The target was a DUF6265 family protein from Brevundimonas. Its site lay mostly on strands and adjoining loops, combining basic residues (R34, R56, R59), aromatic and hydrophobic ones (Y78, F106, I123, I127, M134) and acidic ones (E63, D105, D128). The binder was a nanobody, numbered sequentially along its chain. All structures and binding effects here came from computation, not measurement.

Target sequence: MLISFLAVAQVATSPVPSDLDWLAGYWLSCDNGREVAEYWSDARGGVLFNTTVNLRGDRVASERTMMAMVEGRLSFVYEPTGPNVVFPMTGLEGRRAVFENAENDFPQRVIYSRDGDVLTGRIEGTIDGQPQAMEWVYQSAELNARCPES

Starting nanobody: QVQLQESGGGLVQAGDSLRLSCAASGRSILNYTMGWFRQAPGKEREFVAGIIGDGGITHYADFVKGRFTISRDNVKNTVYLQMNSLKPEDTAVYYCAAKYYGSAKLKADDIQYWGQGTQVTVSS

Here is the predicted structure of the unmutated complex.
């Protein structure tokens, strides 16, 4: 009696943009008169688009970012007034995505994580050899919701 | 385009305090790392202090040693340098500086916008 074994080859898959669809939505942070909102699309043509809006009184600032494939790697892309800054993904575990660029001045690491209706954006790095971090904690909200007046 | 205008400089005695202000116009400074540099006669412009974004991370030159405090009021689009325990060696022209996002430890070569400067003179 001959027993044939069918070996199932396990195809290693790199993360793709739709693996980050848990980012999609409107995310609102209200802290001490600080209103920050992030608008994230789902993966559209292989890209998740973001606009981040920061309000302080009558002042507004915005920035654009995206999640996209850059040279074959899913990356966080920051679109400043100059050349784009690219942070290739270095980790994806559940709803926690880590992106790094050791050559960037600050930050060198960008982290997005989601727990239920809470999204956390975090930046990390070193300044003059000292570790530094900043964090924003957002709630999922109705599109274009504003922070309550304080 | 961001235009920066410093004020609050002057002549003071050693041990006194001054508060410098930097009013920004043209656009919001919320996305800018803001800072202060100074230049004494015959010397290179040197970093004093920097502050990231919406009141986040700060960095100070070693010679500051807790005597100066940088802050920002993003509603007024203004950056401040509170200078306490002033010494004669603090005498310089002080410049406000802006860089679109980045480290609070600013480098002069990376600055996108400079103010006109305000003179601080500390007599013994």
């Amino acid at each position: 009696m001959l027993i044939s074994f069918l070996a199932v080859a396990q195809v290693a898959t790199s993360p793709v943009p739709s693996d980050l669809d848990w980012l999609a939505g409107y995310w609102l942070s209200c802290d001490n008169g600080r209103e920050v909102a992030e608008y994230w699309s789902d993966a559209r043509g292989g890209v998740l688009f973001n606009t981040t809006v920061n309000l302080r009184g009558d002042r507004v600032a915005s920035e654009r970012t995206m999640m996209a494939m850059v040279e074959g790697r899913l990356s966080f892309v920051y679109e400043p007034t100059g050349p784009n800054v690219v942070f290739p993904m270095t980790g994806l575990e559940g709803r926690r995505a880590v992106f790094e660029n050791a050559e960037n001045d600050f930050p060198q690491r960008v982290i997005y994580s989601r727990d239920g209706d809470v999204l956390t954006g975090r930046i990390e790095g070193t300044i003059d050899g000292q570790p530094q971090a900043m964090e924003w904690v957002y709630q999922s909200a109705e599109l274009n919701a504003r922070c309550p007046e304080s | 385009q961001v235009q920066l205008q410093e004020s609050g400089g002057g002549l003071v005695q050693a041990g006194d305090s001054l508060r410098l202000s930097c009013a920004a116009s043209g656009r919001s400074i919320l996305n800018y790392t803001m800072g202060w540099f100074r230049q004494a006669p015959g010397k290179e412009r040197e970093f004093v202090a920097g502050i990231i974004g919406d009141g986040g991370i700060t960095h100070y030159a070693d010679f500051v040693k807790g005597r100066f405090t940088i802050s920002r009021d993003n509603v007024k689009n203004t950056v401040y340098l509170q200078m306490n325990s002033l010494k004669p060696e603090d005498t310089a022209v002080y410049y406000c500086a802006a860089k679109y996002y980045g480290s609070a430890k600013l480098k002069a070569d990376d600055i996108q916008y400079w103010g006109q400067g305000t003179q601080v003179t500390v007599s013994s």

Each variant was compared with the parent sequence, meaning the best design up to that point. Mutations always refer to the binder.

With A104D made in CDR3, the binder was predicted to bind the target far worse. The alanine had only grazed the target's I127, and the aspartate variant could not be placed with confidence. A charge beside that hydrophobic side chain may have been costly to shield from water.

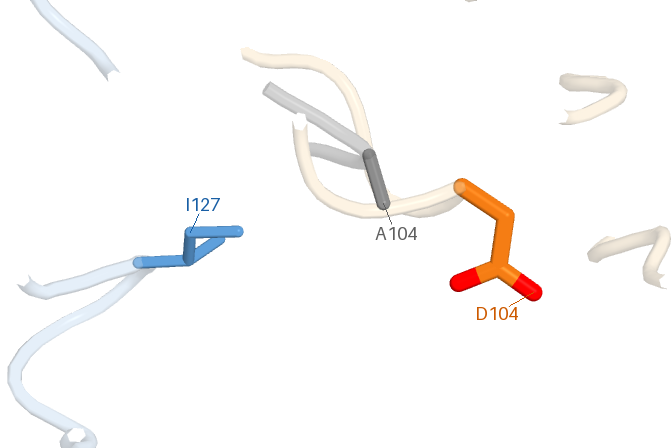
A104D beside the target's I127, with the old side chain in gray, the new one in orange and target residues in blue. Dashes in these pictures mark polar contacts in a single prediction; the text follows the consensus of the predictions, so the two can differ.

Making Y100N in CDR3 sent predicted binding up. The tyrosine had rested against the target's Y78 and P80, whereas the asparagine hydrogen-bonded to the backbone of the target's T81. Elsewhere, binder S28 gained packing on target A61, and binder Y101 on target I123. The smaller, polar side chain may have let the binder settle more closely. Y100N entered the parent sequence.

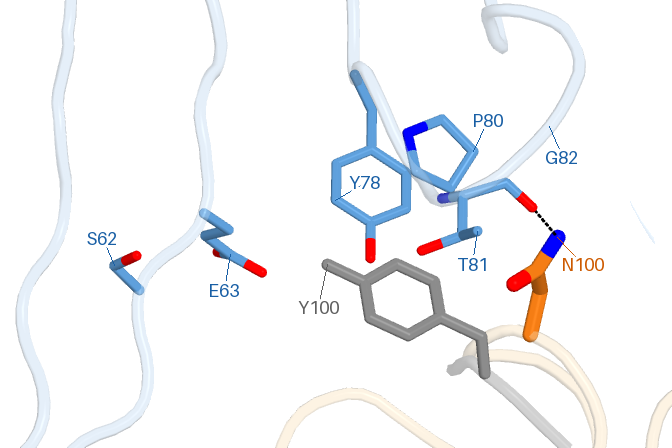
Y100N with the target's Y78, P80, T81 and G82.

As a result of A104D on this new parent, much of the predicted affinity was lost. The alanine's light contact with the target's I127 again gave way to an uncertain pose, so the change at position 100 had not made the aspartate acceptable.

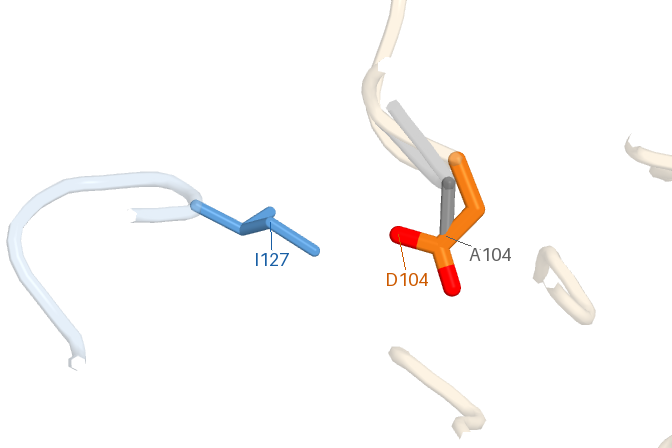
A104D and the target's I127.

Once the binder acquired G102L in CDR3, the modelled complex was far less stable. The glycine had just brushed the target's D105 and F106. Leucine packed against target Y78 and P107 and made a backbone hydrogen bond to target N104, while binder N31 and K105 picked up packing on target A61 and D105, respectively. However, binder S28 left target A61, binder N74 left target R56, and binder K99 lost its salt bridge to target D105. The added bulk apparently shifted the binder at the expense of existing contacts.

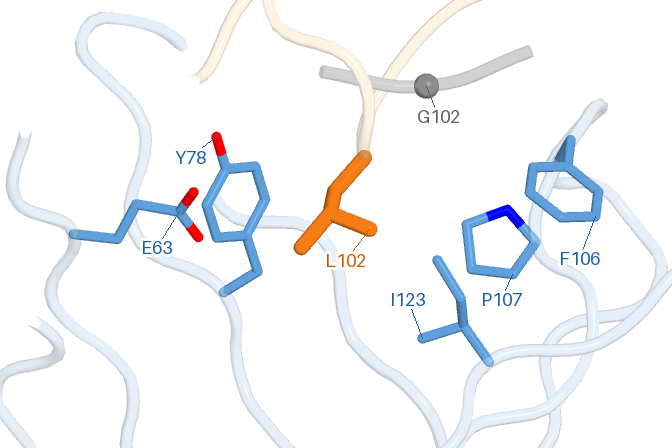
G102L with the target's Y78, F106 and P107, the old binder overlaid on the new pose.

With K99R in CDR3, the binder was expected to bind better. Lysine and arginine both formed a salt bridge with the target's D105, so the contacts alone did not explain the gain. Arginine's flat guanidinium group may have met the carboxylate with better geometry. K99R was carried forward.

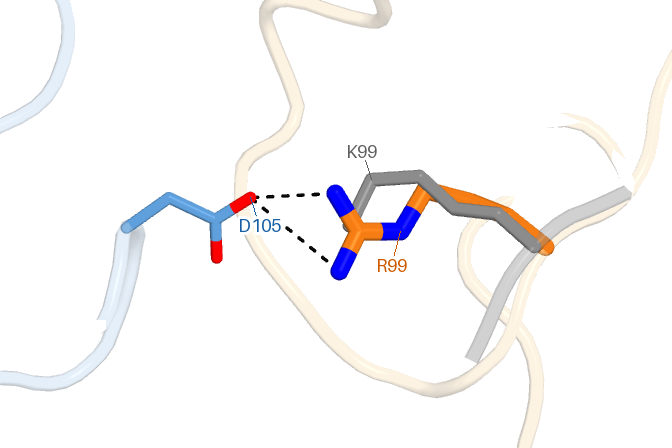
K99R and the target's D105.

When G102L was made in this parent, predicted binding fell steeply. In place of glycine's slight contact with target D105 and F106, leucine nestled among target F76, Y78, P107 and I123, and binder S28, N31 and K105 gained packing. But binder D54 lost its salt bridge to target R56, binder H59 came off target D128, and binder S103 lost its backbone hydrogen bond to target D105. Good local hydrophobic packing seemed unable to make up for disruption across the interface.

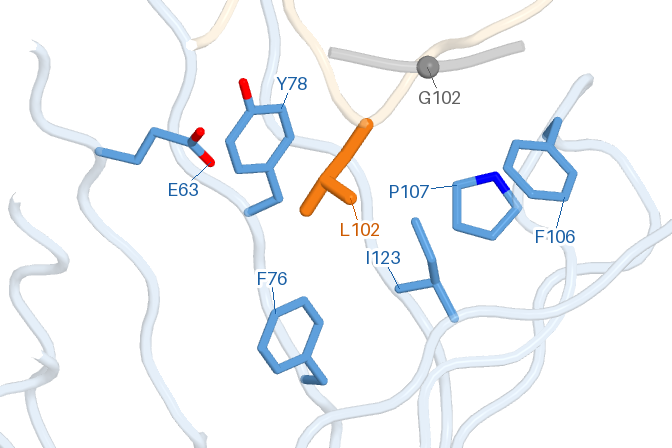
G102L with the target's F76, Y78, P107 and I123, the old binder overlaid on the new pose.

A104D, now alongside N100 and R99, cost a great deal of predicted affinity. The alanine still sat at the edge of the target's I127, and the aspartate again left no reliable pose.

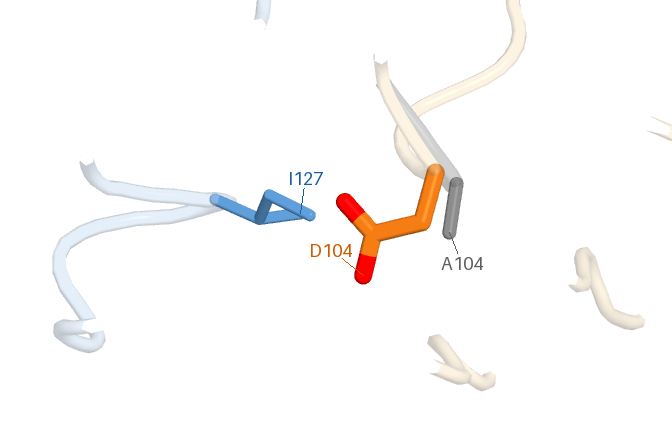
A104D near the target's I127, with the variant overlaid on the earlier pose.

Given H59R in CDR2, the complex was computed to be much less stable. The histidine had lain against the target's I127 and D128. Arginine might in principle have paired with that aspartate, but no dependable pose emerged. A long, flexible side chain was probably a poor substitute for the compact ring.

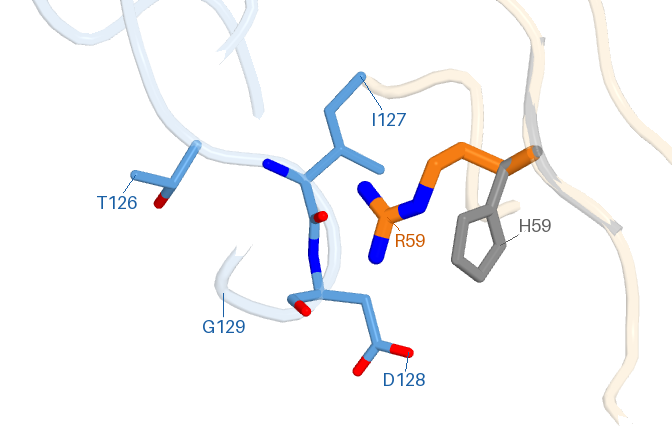
H59R near the target's I127 and D128, with the variant overlaid on the earlier pose.

With G102T, the binder was predicted to bind much more weakly. Glycine had sat lightly against the target's D105 and F106, and the threonine variant had no convincing placement. Since both leucine and the smaller, polar threonine fared badly, the position probably lacked room for such side chains or needed a backbone shape that glycine adopts most easily.

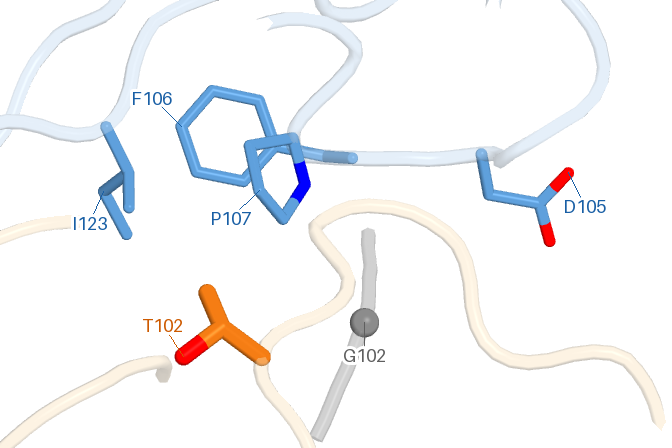
G102T with the target's D105, F106, P107 and I123.

Making G56D in CDR2 raised predicted binding. The glycine had made no consistent contact, while the aspartate formed a salt bridge with the target's R34 and packed against its M134. Binder D54, already paired with target R34, now packed on it too. A second carboxylate plausibly suited this arginine-rich patch, and it was added without giving up a contact. G56D joined the parent sequence.

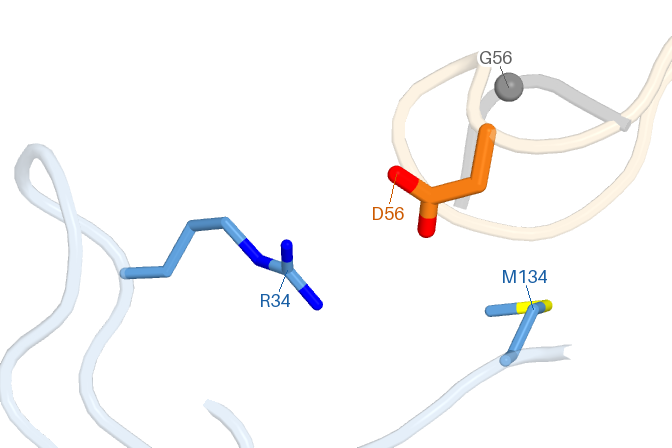
G56D with the target's R34 and M134.

As a result of L106F in CDR3, predicted affinity dropped sharply. The leucine had no lasting contact with the target, yet the phenylalanine variant could not be positioned reliably. The contacts offered no explanation, though the larger ring may have disturbed the loop's own shape.

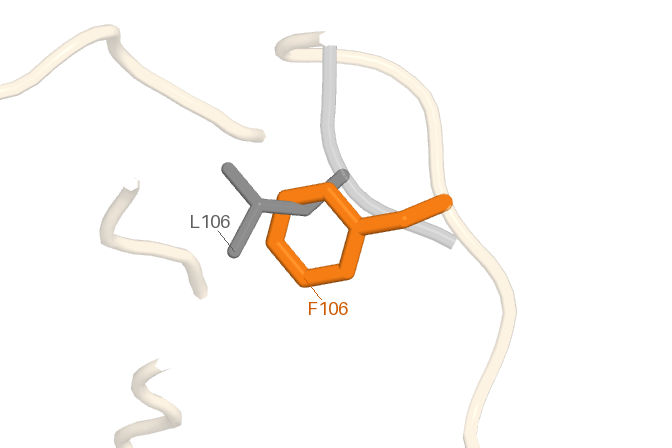
L106F, with no target residue close enough to be drawn.

Once the binder acquired R99E in CDR3, the complex was expected to be far less stable. The arginine had formed the salt bridge with the target's D105, and glutamate left the pose unresolved. Reversing the charge likely turned an attraction into a repulsion, consistent with lysine and arginine both having paired there.

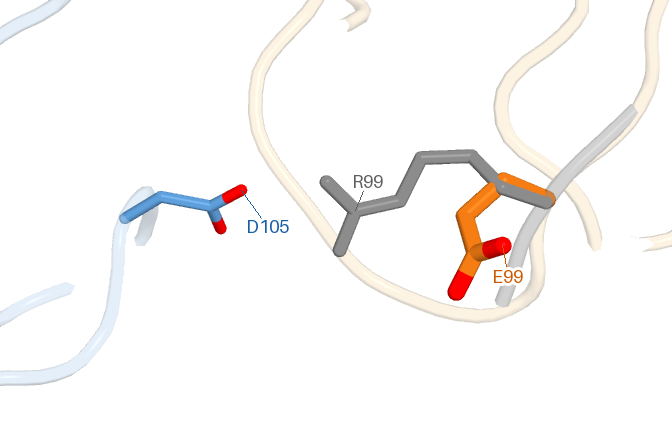
R99E near the target's D105, with the variant overlaid on the earlier pose.

With Y101N in CDR3, the binder was predicted to bind worse. The tyrosine had packed on the target's I123. Asparagine instead hydrogen-bonded to target Y78, and binder N31 gained packing on target E63, but these apparently did not replace the ring's hydrophobic contact. The same substitution had helped one position earlier, so its value depended on what the side chain faced.

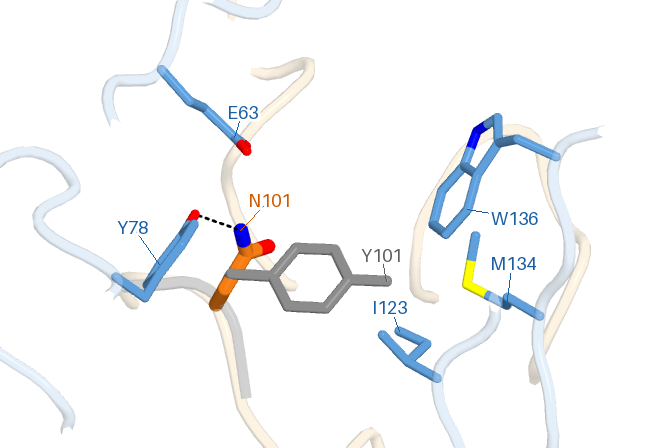
Y101N with the target's E63, Y78 and I123.

When A104D was made in the parent that also carried D56, predicted binding went far down. Alanine's marginal contact with the target's I127 was once more replaced by an uncertain pose. The same result across these backgrounds suggested a local problem with the aspartate.

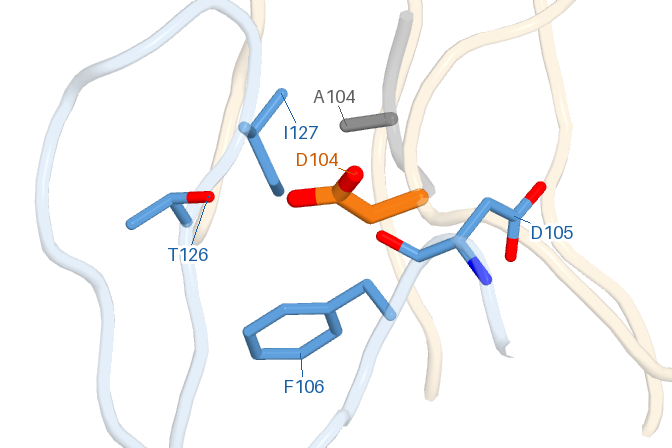
A104D near the target's D105, F106 and I127, with the variant overlaid on the earlier pose.

G102L in this same parent brought a large loss of computed affinity. Glycine had still been skimming the target's D105 and F106, and this time leucine yielded no trustworthy pose. The added salt bridge in CDR2 evidently did not offset the strain inferred at this position.

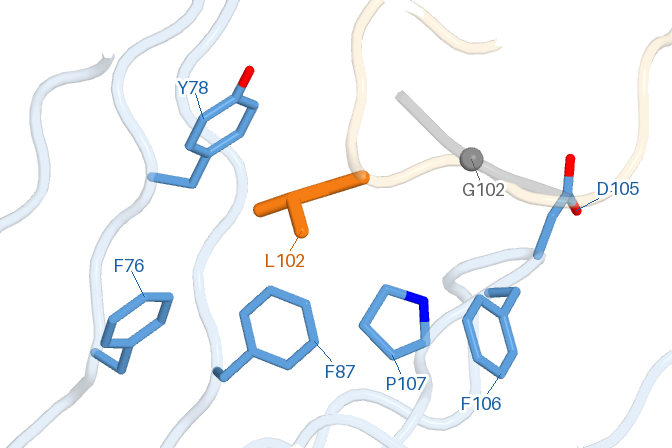
G102L with the target's Y78, D105, F106 and P107.

Given D54Y in CDR2, the modelled complex was much less stable. The aspartate had packed on the target's R34 and formed salt bridges with its R34 and R56. Tyrosine packed on target R34 and V36 and hydrogen-bonded to target N54, but could not keep the charge pairs. Binder L30 also lost contact with target N54, binder D56 with target M134, and binder N74 with target R56. A large neutral ring seemed both to remove an electrostatic anchor and to displace its neighbours.

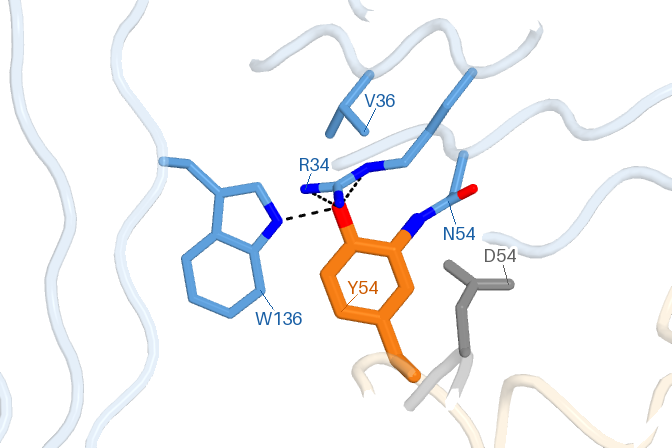
D54Y with the target's R34, V36 and N54, the old binder overlaid on the new pose.

With H59D in CDR2, the binder was predicted to bind far worse. Histidine's packing on the target's I127 and D128 gave way to no credible pose. Repulsion from that aspartate may have contributed, but arginine had also done badly, so loss of the ring's fit was the likelier common cause.

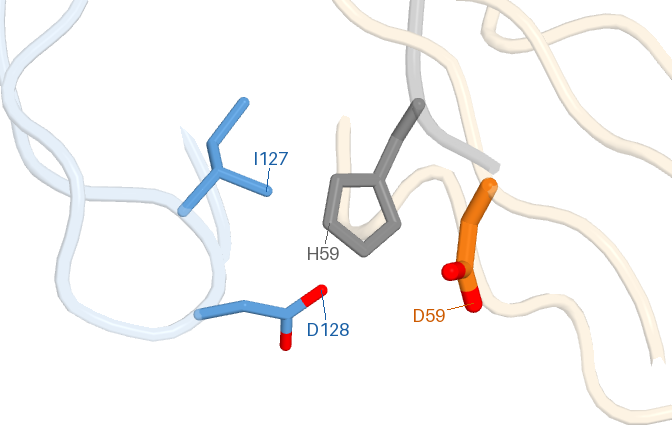
H59D with the target's I127 and D128.

The best design carried G56D, K99R and Y100N. It was predicted to bind far better than the starting nanobody, and its interface was modelled with confidence.

Final nanobody: QVQLQESGGGLVQAGDSLRLSCAASGRSILNYTMGWFRQAPGKEREFVAGIIGDGDITHYADFVKGRFTISRDNVKNTVYLQMNSLKPEDTAVYYCAARNYGSAKLKADDIQYWGQGTQVTVSS

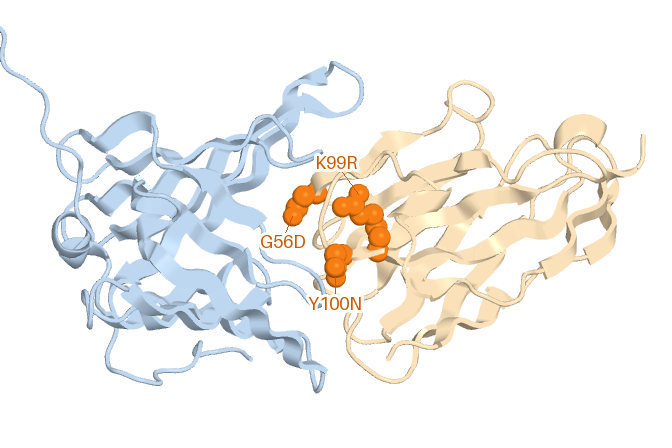
The whole final complex, with the target in pale blue, the binder in pale orange and the changed side chains as orange spheres.

For this target, the predictions favored matched charges: aspartates at binder positions 54 and 56 facing the target's basic patch around R34 and R56, and a positive residue at binder 99, arginine over lysine, facing target D105. They favored a small polar asparagine at binder 100 to hydrogen-bond with target T81, tyrosine at binder 101 against target I123, and histidine at binder 59 against target I127 and D128.

The modelled interface also rested on binder residues that were never varied. L30, N74, V75 and N77 lay along the target's stretch from N54 to A61, and N31 hydrogen-bonded to the backbone of target S62. Binder I52 and I57 covered target F106, binder S103 held target D105, and binder K105 paired with target D128.

The predictions favored keeping binder G102, A104 and L106, although they touched the target little or not at all. They argued against added bulk at 102 or 106, acidic residues at 99 or 104, arginine or aspartate at 59, trading the ring at 101 for an amide, and trading the charge at 54 for a ring.